Interviewer: The target is an archaeal terminase, with this sequence: MTFKNIKQFEKEIKEEKKRIILFNEWYENKSDELYTTKEGHKVEGDWLQAGERIPKIKAQISQIKEIVKMLGLCKEYKDVTKEMDKDGASPVISKEEIKQKLGIK

The starting minibinder is: SDAERVAELARTLPPRRALPIVEAFVERNPGRPDSLQIAYILKRRDPGLRDLFSRVEDEFRRAHRARRQ

This is the structural model for those sequences.
């Protein structure tokens, strides 16, 4: 199993968008071939798949961005509590609040 | 847009709940590419709804061919 970063997901979206561009070209310029040839069926199928996949990939990117944001808050929390421990102050956001926002138990 | 809203419902509602919404949309928007995309989303989640997709695809192809002639 490999983890994908945001850059890899954005590259996948770009590849899926190429399938939409190709379909639009066939839709406008090769309409008969689009419905009657094996290549045309693939172009149509790829377009349908892209329409399904792109929103899923965008949701994954949004989830990663939220996790990175929450991890940044955890670092800030640790850095702030380190300084606040010197002065006896309390942190502004709890680790449990961050876990709840991420849906982590 | 209406198409974006219906597509989101097709992705998120249980397929049985999304079906009448999708049917209403495709009846109002026959032959459109976005109608076919939305029907495809629903078919992917519930293969038992492939008859709806097939009908929408046939209408899409007929409308496209008629426009080109």
């Amino acid at each position: 199993m490999t983890f994908k970063n945001i850059k890899q997901f954005e590259k996948e979206i770009k590849e899926e968008k190429k399938r939409i561009i190709l379909f639009n070209e066939w839709y406008e310029n090769k309409s008969d071939e689009l419905y009657t040839t094996k290549e045309g069926h693939k172009v149509e199928g790829d377009w349908l798949q892209a329409g399904e996949r792109i929103p899923k990939i965008k949701a994954q990117i949004s989830q990663i961005k939220e996790i990175v944001k929450m991890l940044g808050l955890c670092k800030e929390y640790k850095d702030v509590t380190k300084e606040m421990d010197k002065d006896g102050a309390s942190p502004v956001i709890s680790k449990e609040e961050i876990k709840q926002k991420l849906g982590i138990k | 847009s209406d198409a974006e809203r219906v597509a989101e419902l097709a992705r998120t509602l249980p397929p049985r709940r999304a079906l009448p919404i999708v049917e209403a949309f495709v009846e109002r928007n026959p032959g459109r590419p976005d109608s076919l995309q939305i029907a495809y989303i629903l078919k992917r989640r519930d293969p038992g709804l492939r008859d709806l997709f097939s009908r929408v695809e046939d209408e899409f192809r007929r409308a496209h061919r008629a426009r080109r002639q």

Designer: Every structure and binding change here comes from a model's prediction of the interface, not from measurement.

Interviewer: The first variant combines P20E and A63S. Neither binder residue, Pro20 in helix 2 or Ala63 in helix 4, steadily touches the target. What happens?

Designer: Predicted affinity is far lower, and the model cannot place the binder reliably. Contacts don't explain this. The starting design remains the baseline, on which new swaps are made.

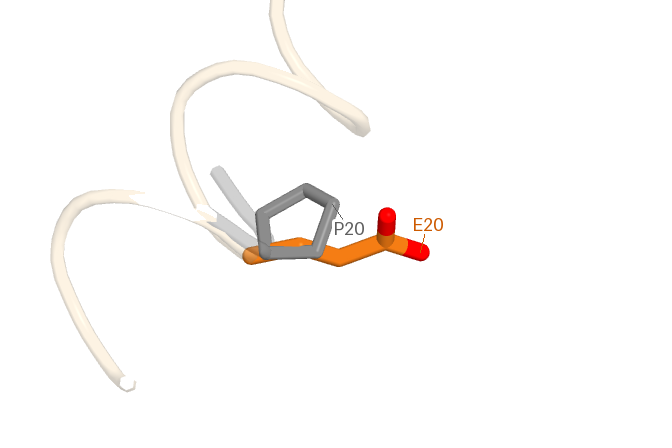
P20E, overlaid on the baseline pose, has no target residue nearby; close-ups show old side chains gray, new ones orange and target residues blue. Throughout, dashed lines are the polar contacts of just the one model drawn; the text counts only contacts that most of the models share.

Interviewer: What about E57A with H64R? In helix 4, Glu57 sits near the target's like-charged Glu44, while His64 contacts target Tyr27, Ser31 and Tyr35, hydrogen-bonding to Tyr35 and the Tyr27 backbone.

Designer: The pair is predicted to diminish binding. Ala57 makes no steady contact. Arg64 keeps the backbone bond and adds one to Ser31, but loses Tyr35, which may outweigh any relief from charge repulsion.

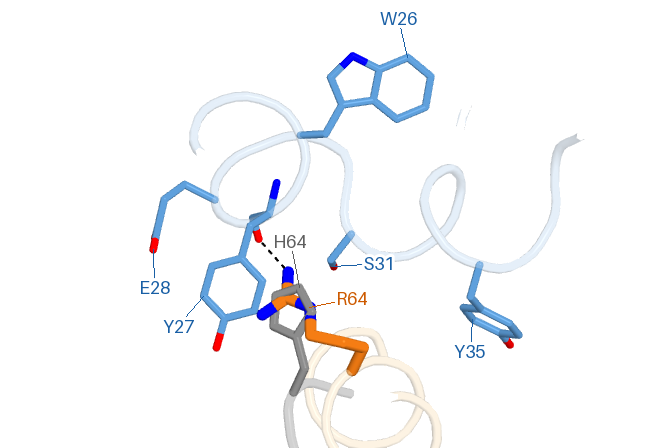
H64R is shown with target Tyr27, Ser31 and Tyr35.

Interviewer: And S54D with E57R? Binder Ser54 has no steady partner, and Glu57 again neighbors target Glu44.

Designer: Predicted affinity is higher, so both swaps enter the baseline. Asp54 makes no lasting contact, Arg57 only grazes Glu44, and binder Gln37 shifts its packing from target Trp47 to Gly51. Removing repulsion is a plausible cause, though neither swap is tested alone.

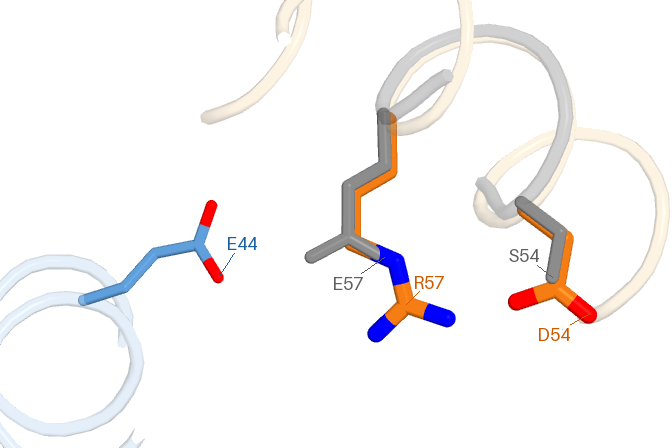
E57R and S54D appear with target Glu44.

Interviewer: How do Y40F and F60W fare? Tyr40 in helix 3 lies against target Leu48 and Glu52, and Phe60 in helix 4 against target Tyr27 and Tyr35.

Designer: They are predicted to destabilize the complex greatly, leaving no dependable pose. The lost hydroxyl could matter, or tryptophan could crowd the aromatic patch.

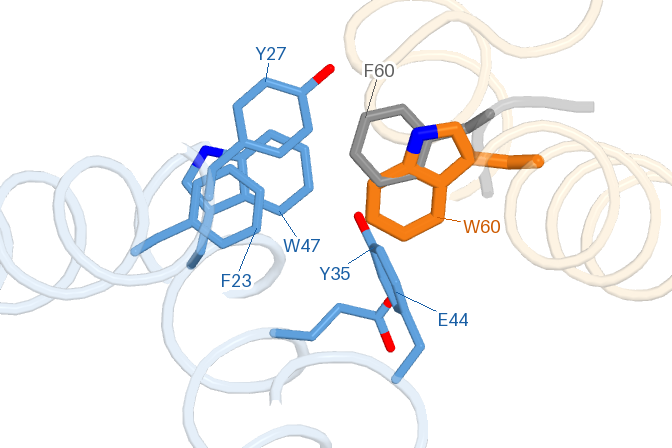
F60W sits among target Phe23, Tyr27, Tyr35 and Trp47.

Interviewer: Take L36Q with F60Y. Leu36 in helix 3 touches target Trp47 and Leu48, while Phe60 meets those two tyrosines.

Designer: Predicted affinity is much lower, and the binder's placement is uncertain. Both swaps put polar groups into hydrophobic contacts, where shedding water is probably costly.

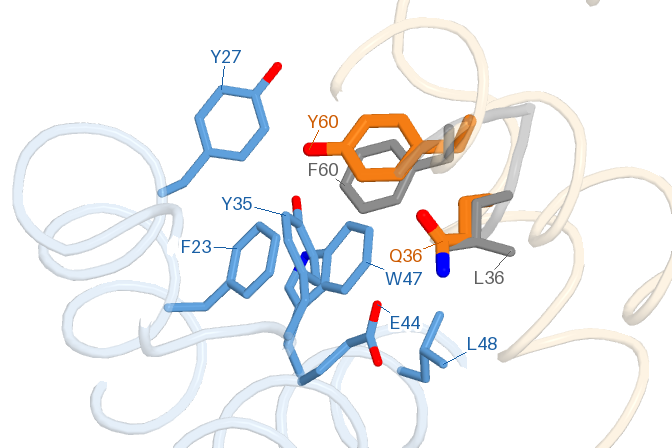
F60Y and L36Q are overlaid on the baseline pose beside target Tyr27, Tyr35, Trp47 and Leu48.

Interviewer: What of P33G and Q37E, both in helix 3? Pro33 rests on target Tyr27 and Trp47. Gln37 hydrogen-bonds to the Trp47 backbone and touches target Leu48 and Gly51.

Designer: This variant is predicted to diminish binding sharply, with no trustworthy pose. Glycine offers little packing surface and may loosen the helix, while glutamate cannot donate a hydrogen bond as glutamine can.

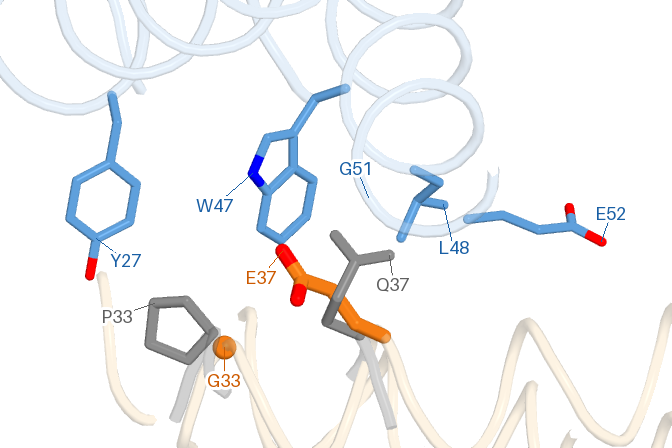
Q37E and P33G are drawn with target Tyr27, Trp47, Leu48 and Gly51.

Interviewer: Next is P33Y with R68K. Pro33 has the same aromatic partners, and binder Arg68 hydrogen-bonds to target Ser31.

Designer: The complex is predicted to be far less stable, and no clear arrangement emerges. Tyrosine may be too bulky here, or lysine may miss the Ser31 bond.

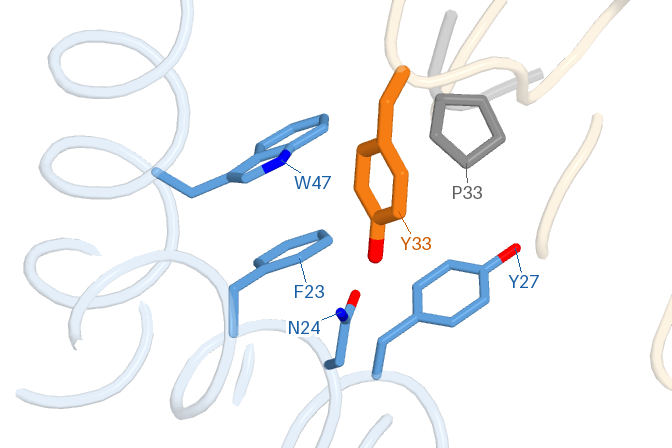
P33Y is overlaid on the baseline pose near target Tyr27 and Trp47.

Interviewer: Suppose P33L accompanies Y40V, changing the residues that cover target Tyr27 and Trp47, and Leu48 and Glu52, respectively.

Designer: Predicted affinity falls steeply, and the model settles on no pose. Valine probably lacks tyrosine's reach, and branched leucine may fit poorly against the rings.

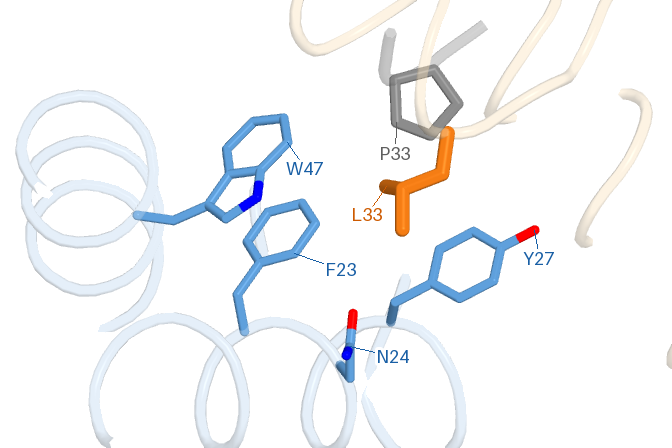
P33L appears beside target Tyr27 and Trp47.

Interviewer: And P33K with R67I? Pro33 lies on those same rings, while binder Arg67 hydrogen-bonds to target Tyr27.

Designer: Together they are predicted to boost binding, and this becomes the baseline. Lys33 keeps both aromatic contacts and adds a hydrogen bond to target Asn24, while Ile67 has no steady contact. Lysine's flexible carbon chain plausibly replaces proline's packing as its amine reaches a polar partner, though R67I may contribute too.

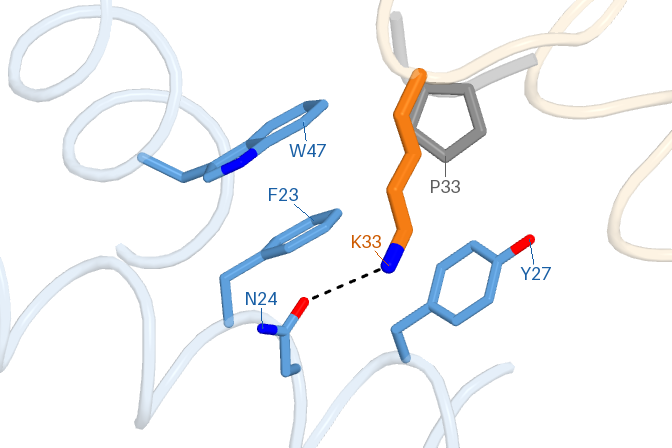
P33K is shown with target Asn24, Tyr27 and Trp47.

Interviewer: What about R44K with F60W? Binder Arg44 forms a salt bridge with target Glu52, and Phe60 now contacts target Phe23, Tyr27, Tyr35 and Trp47.

Designer: They are predicted to destabilize the complex severely, with no reliable placement. The aromatic pocket may be too snug for tryptophan, and lysine may bridge less well than arginine.

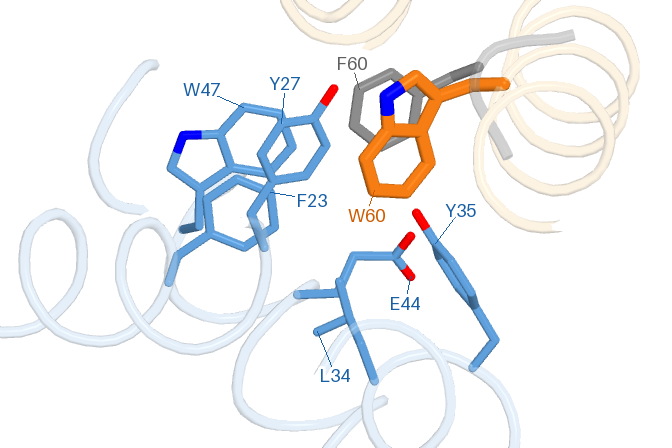
F60W is drawn amid target Phe23, Tyr27, Tyr35 and Trp47.

Interviewer: Consider R11L and R61Y. Arg11 in helix 1 touches target Pro55. Arg61 in helix 4 lies against target Tyr35 and forms a salt bridge with Glu44.

Designer: Predicted affinity is far lower. Leu11 touches target Pro55 and Lys56, and Tyr61 meets target Leu34 and Tyr35 and hydrogen-bonds to Glu44. Binder Arg57 takes over the salt bridge, and His64 gains a bond to Ser31. But binder Leu36, Tyr40 and Phe60 lose their packing against Leu48, Glu52 and Tyr35, respectively, which likely costs more than the new contacts repay.

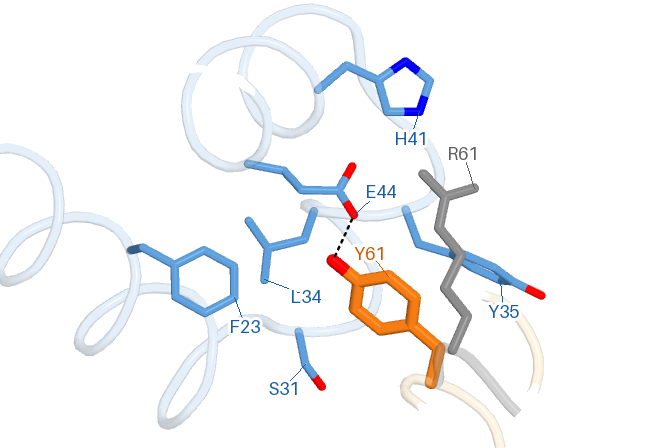
R61Y appears with target Leu34, Tyr35 and Glu44.

Interviewer: How about K33P with Y40R? Lys33 engages target Asn24, Tyr27 and Trp47, while Tyr40 now covers target Leu48, Gln49 and Glu52.

Designer: The pair is predicted to diminish binding greatly, leaving the pose unresolved. Proline is tolerated in earlier baselines, so suspicion falls mainly on Arg40, which may not replace the ring's packing despite the nearby acid.

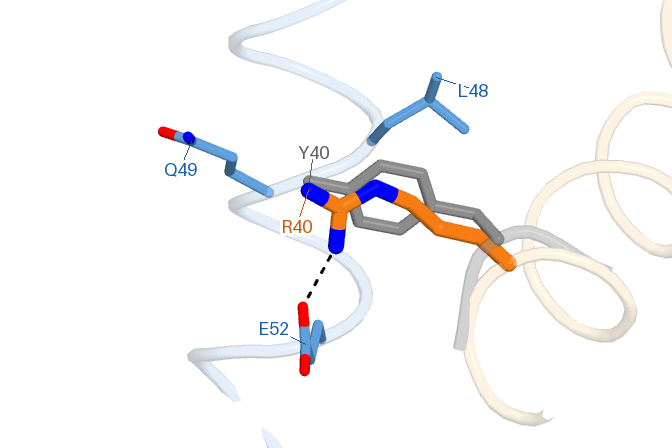
Y40R is shown beside target Leu48, Gln49 and Glu52.

Interviewer: And K33E with R68Y? Lys33 has those same partners, and Arg68 now just brushes target Ser31 and Asp32.

Designer: Predicted affinity drops a long way, without a credible pose. Glutamate is shorter than lysine and may press negative charge against the aromatic faces, though Tyr68 could share the blame.

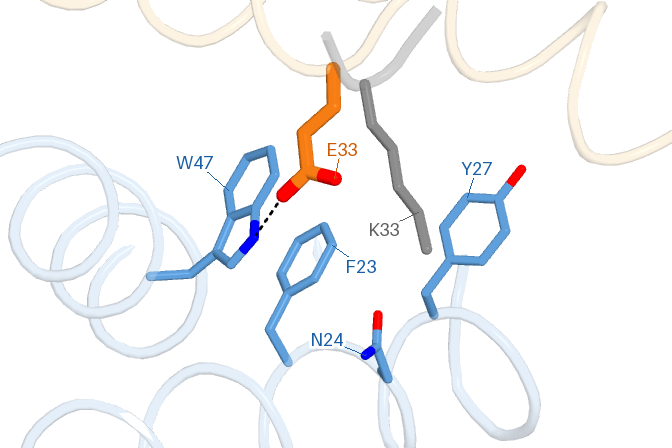
K33E is drawn with target Asn24, Tyr27 and Trp47.

Interviewer: What happens with Y40F and R61Y? Tyr40 covers the target patch around Leu48, and Arg61 holds target Tyr35 and Glu44.

Designer: They are predicted to destabilize the complex strongly, and the binder shifts. Phe40 now meets target Glu33 and Leu34, while Tyr61 touches Phe23 and Tyr27 and hydrogen-bonds to Asn24. Binder Leu36 leaves Leu48, and Tyr35 loses its Phe60 packing and His64 bond. The original side chains may help keep the helices in register.

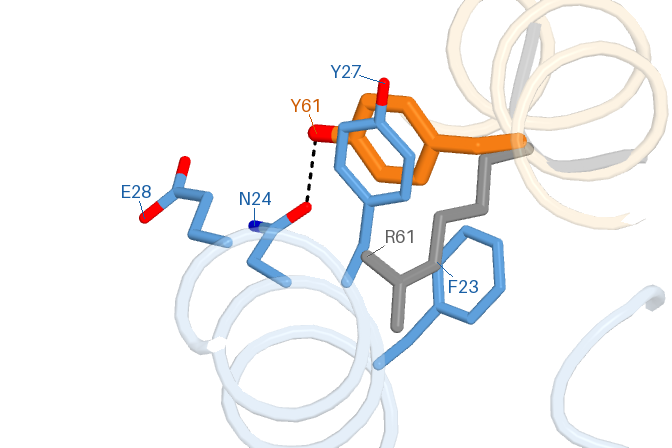
R61Y appears with target Phe23, Asn24 and Tyr27, with the old binder overlaid on the variant's pose.

Interviewer: What do Y40F and F60W do on this baseline, where Tyr40 spans target Leu48, Gln49 and Glu52, and Phe60 occupies the aromatic pocket?

Designer: Predicted affinity is again far lower, with no dependable pose. Every variant carrying Trp60 fares badly, which suggests crowding, but that swap never appears alone.

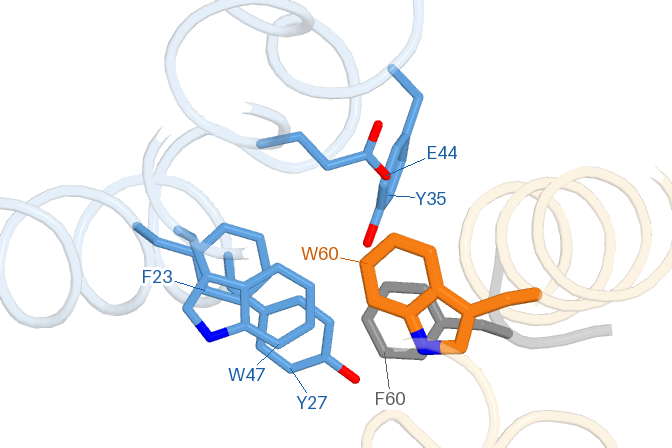
F60W is shown with target Phe23, Tyr27, Tyr35 and Trp47.

Interviewer: Take Y40D and R61L, replacing the ring against target Glu52 and the arginine paired with target Glu44.

Designer: They are predicted to diminish binding drastically, and the binder finds no definite position. Aspartate probably sacrifices packing and repels Glu52, while leucine cannot form a salt bridge.

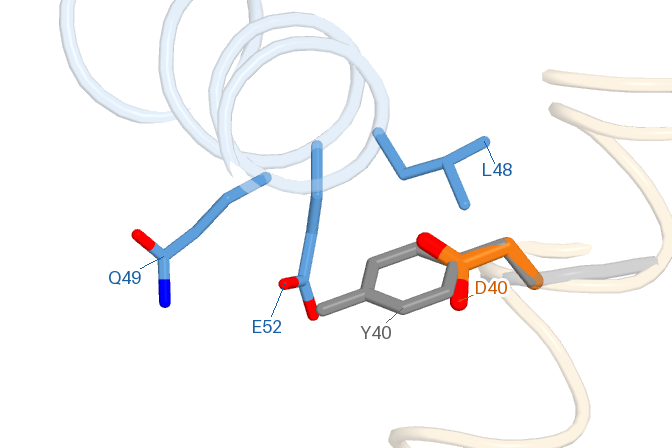
Y40D is overlaid on the baseline pose beside target Leu48, Gln49 and Glu52.

Interviewer: And R44I with R57L? Binder Arg44 pairs with target Glu52, whereas Arg57 only skims target Glu44.

Designer: Predicted affinity is much lower. Ile44 hardly reaches Glu52, and Leu57 stays marginal at Glu44, so the lost salt bridge is the likelier cause.

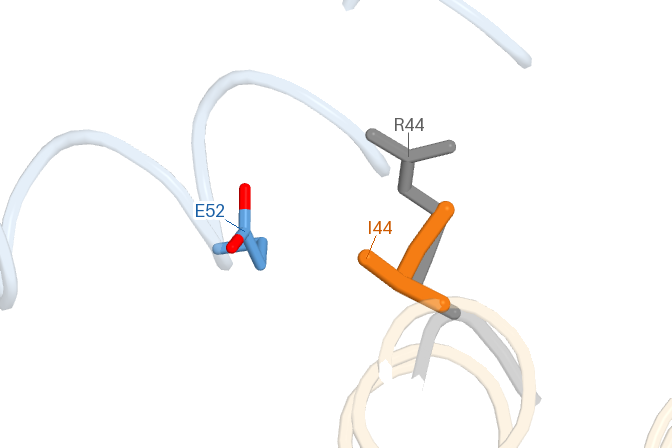
R44I appears with target Glu52.

Interviewer: Which design comes out best overall?

Designer: The one carrying P33K, S54D, E57R and R67I, whose predicted affinity is far higher than the starting design's and whose interface is confidently modelled. Its sequence is: SDAERVAELARTLPPRRALPIVEAFVERNPGRKDSLQIAYILKRRDPGLRDLFDRVRDEFRRAHRAIRQ

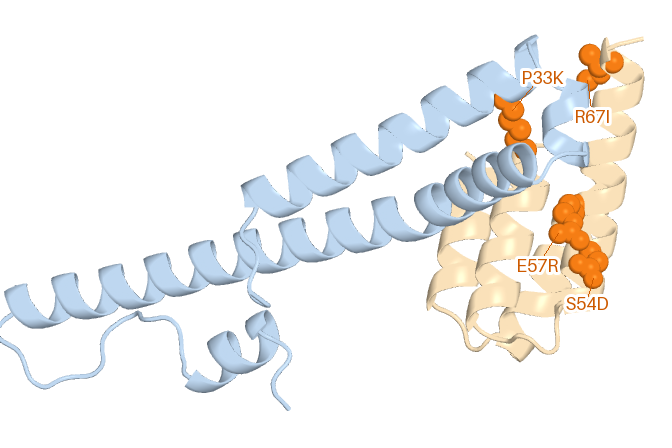
The final complex shows the target pale blue, the binder pale orange and side chains that differ from the start as orange spheres.

Interviewer: What does this target want from a binder?

Designer: The predictions favor a close-fitting hydrophobic center on helices 3 and 4, bordered by polar contacts. Binder Phe60 fits among target Phe23, Tyr27, Tyr35 and Trp47, while binder Leu36, Gln37, Tyr40 and Phe53 cover the surface around Trp47 and Leu48. At the edges, binder Lys33 combines packing with a bond to Asn24, and His64 bonds to Tyr27 and Tyr35. Arginines at binder positions 44 and 61 pair with target Glu52 and Glu44.

Because the swaps come in pairs, individual preferences are inferences. Still, the predictions argue against larger rings at 60, a polar residue at 36, replacing Tyr40, placing acids near the target's glutamates, and trading either salt-bridging arginine for a hydrophobic side chain.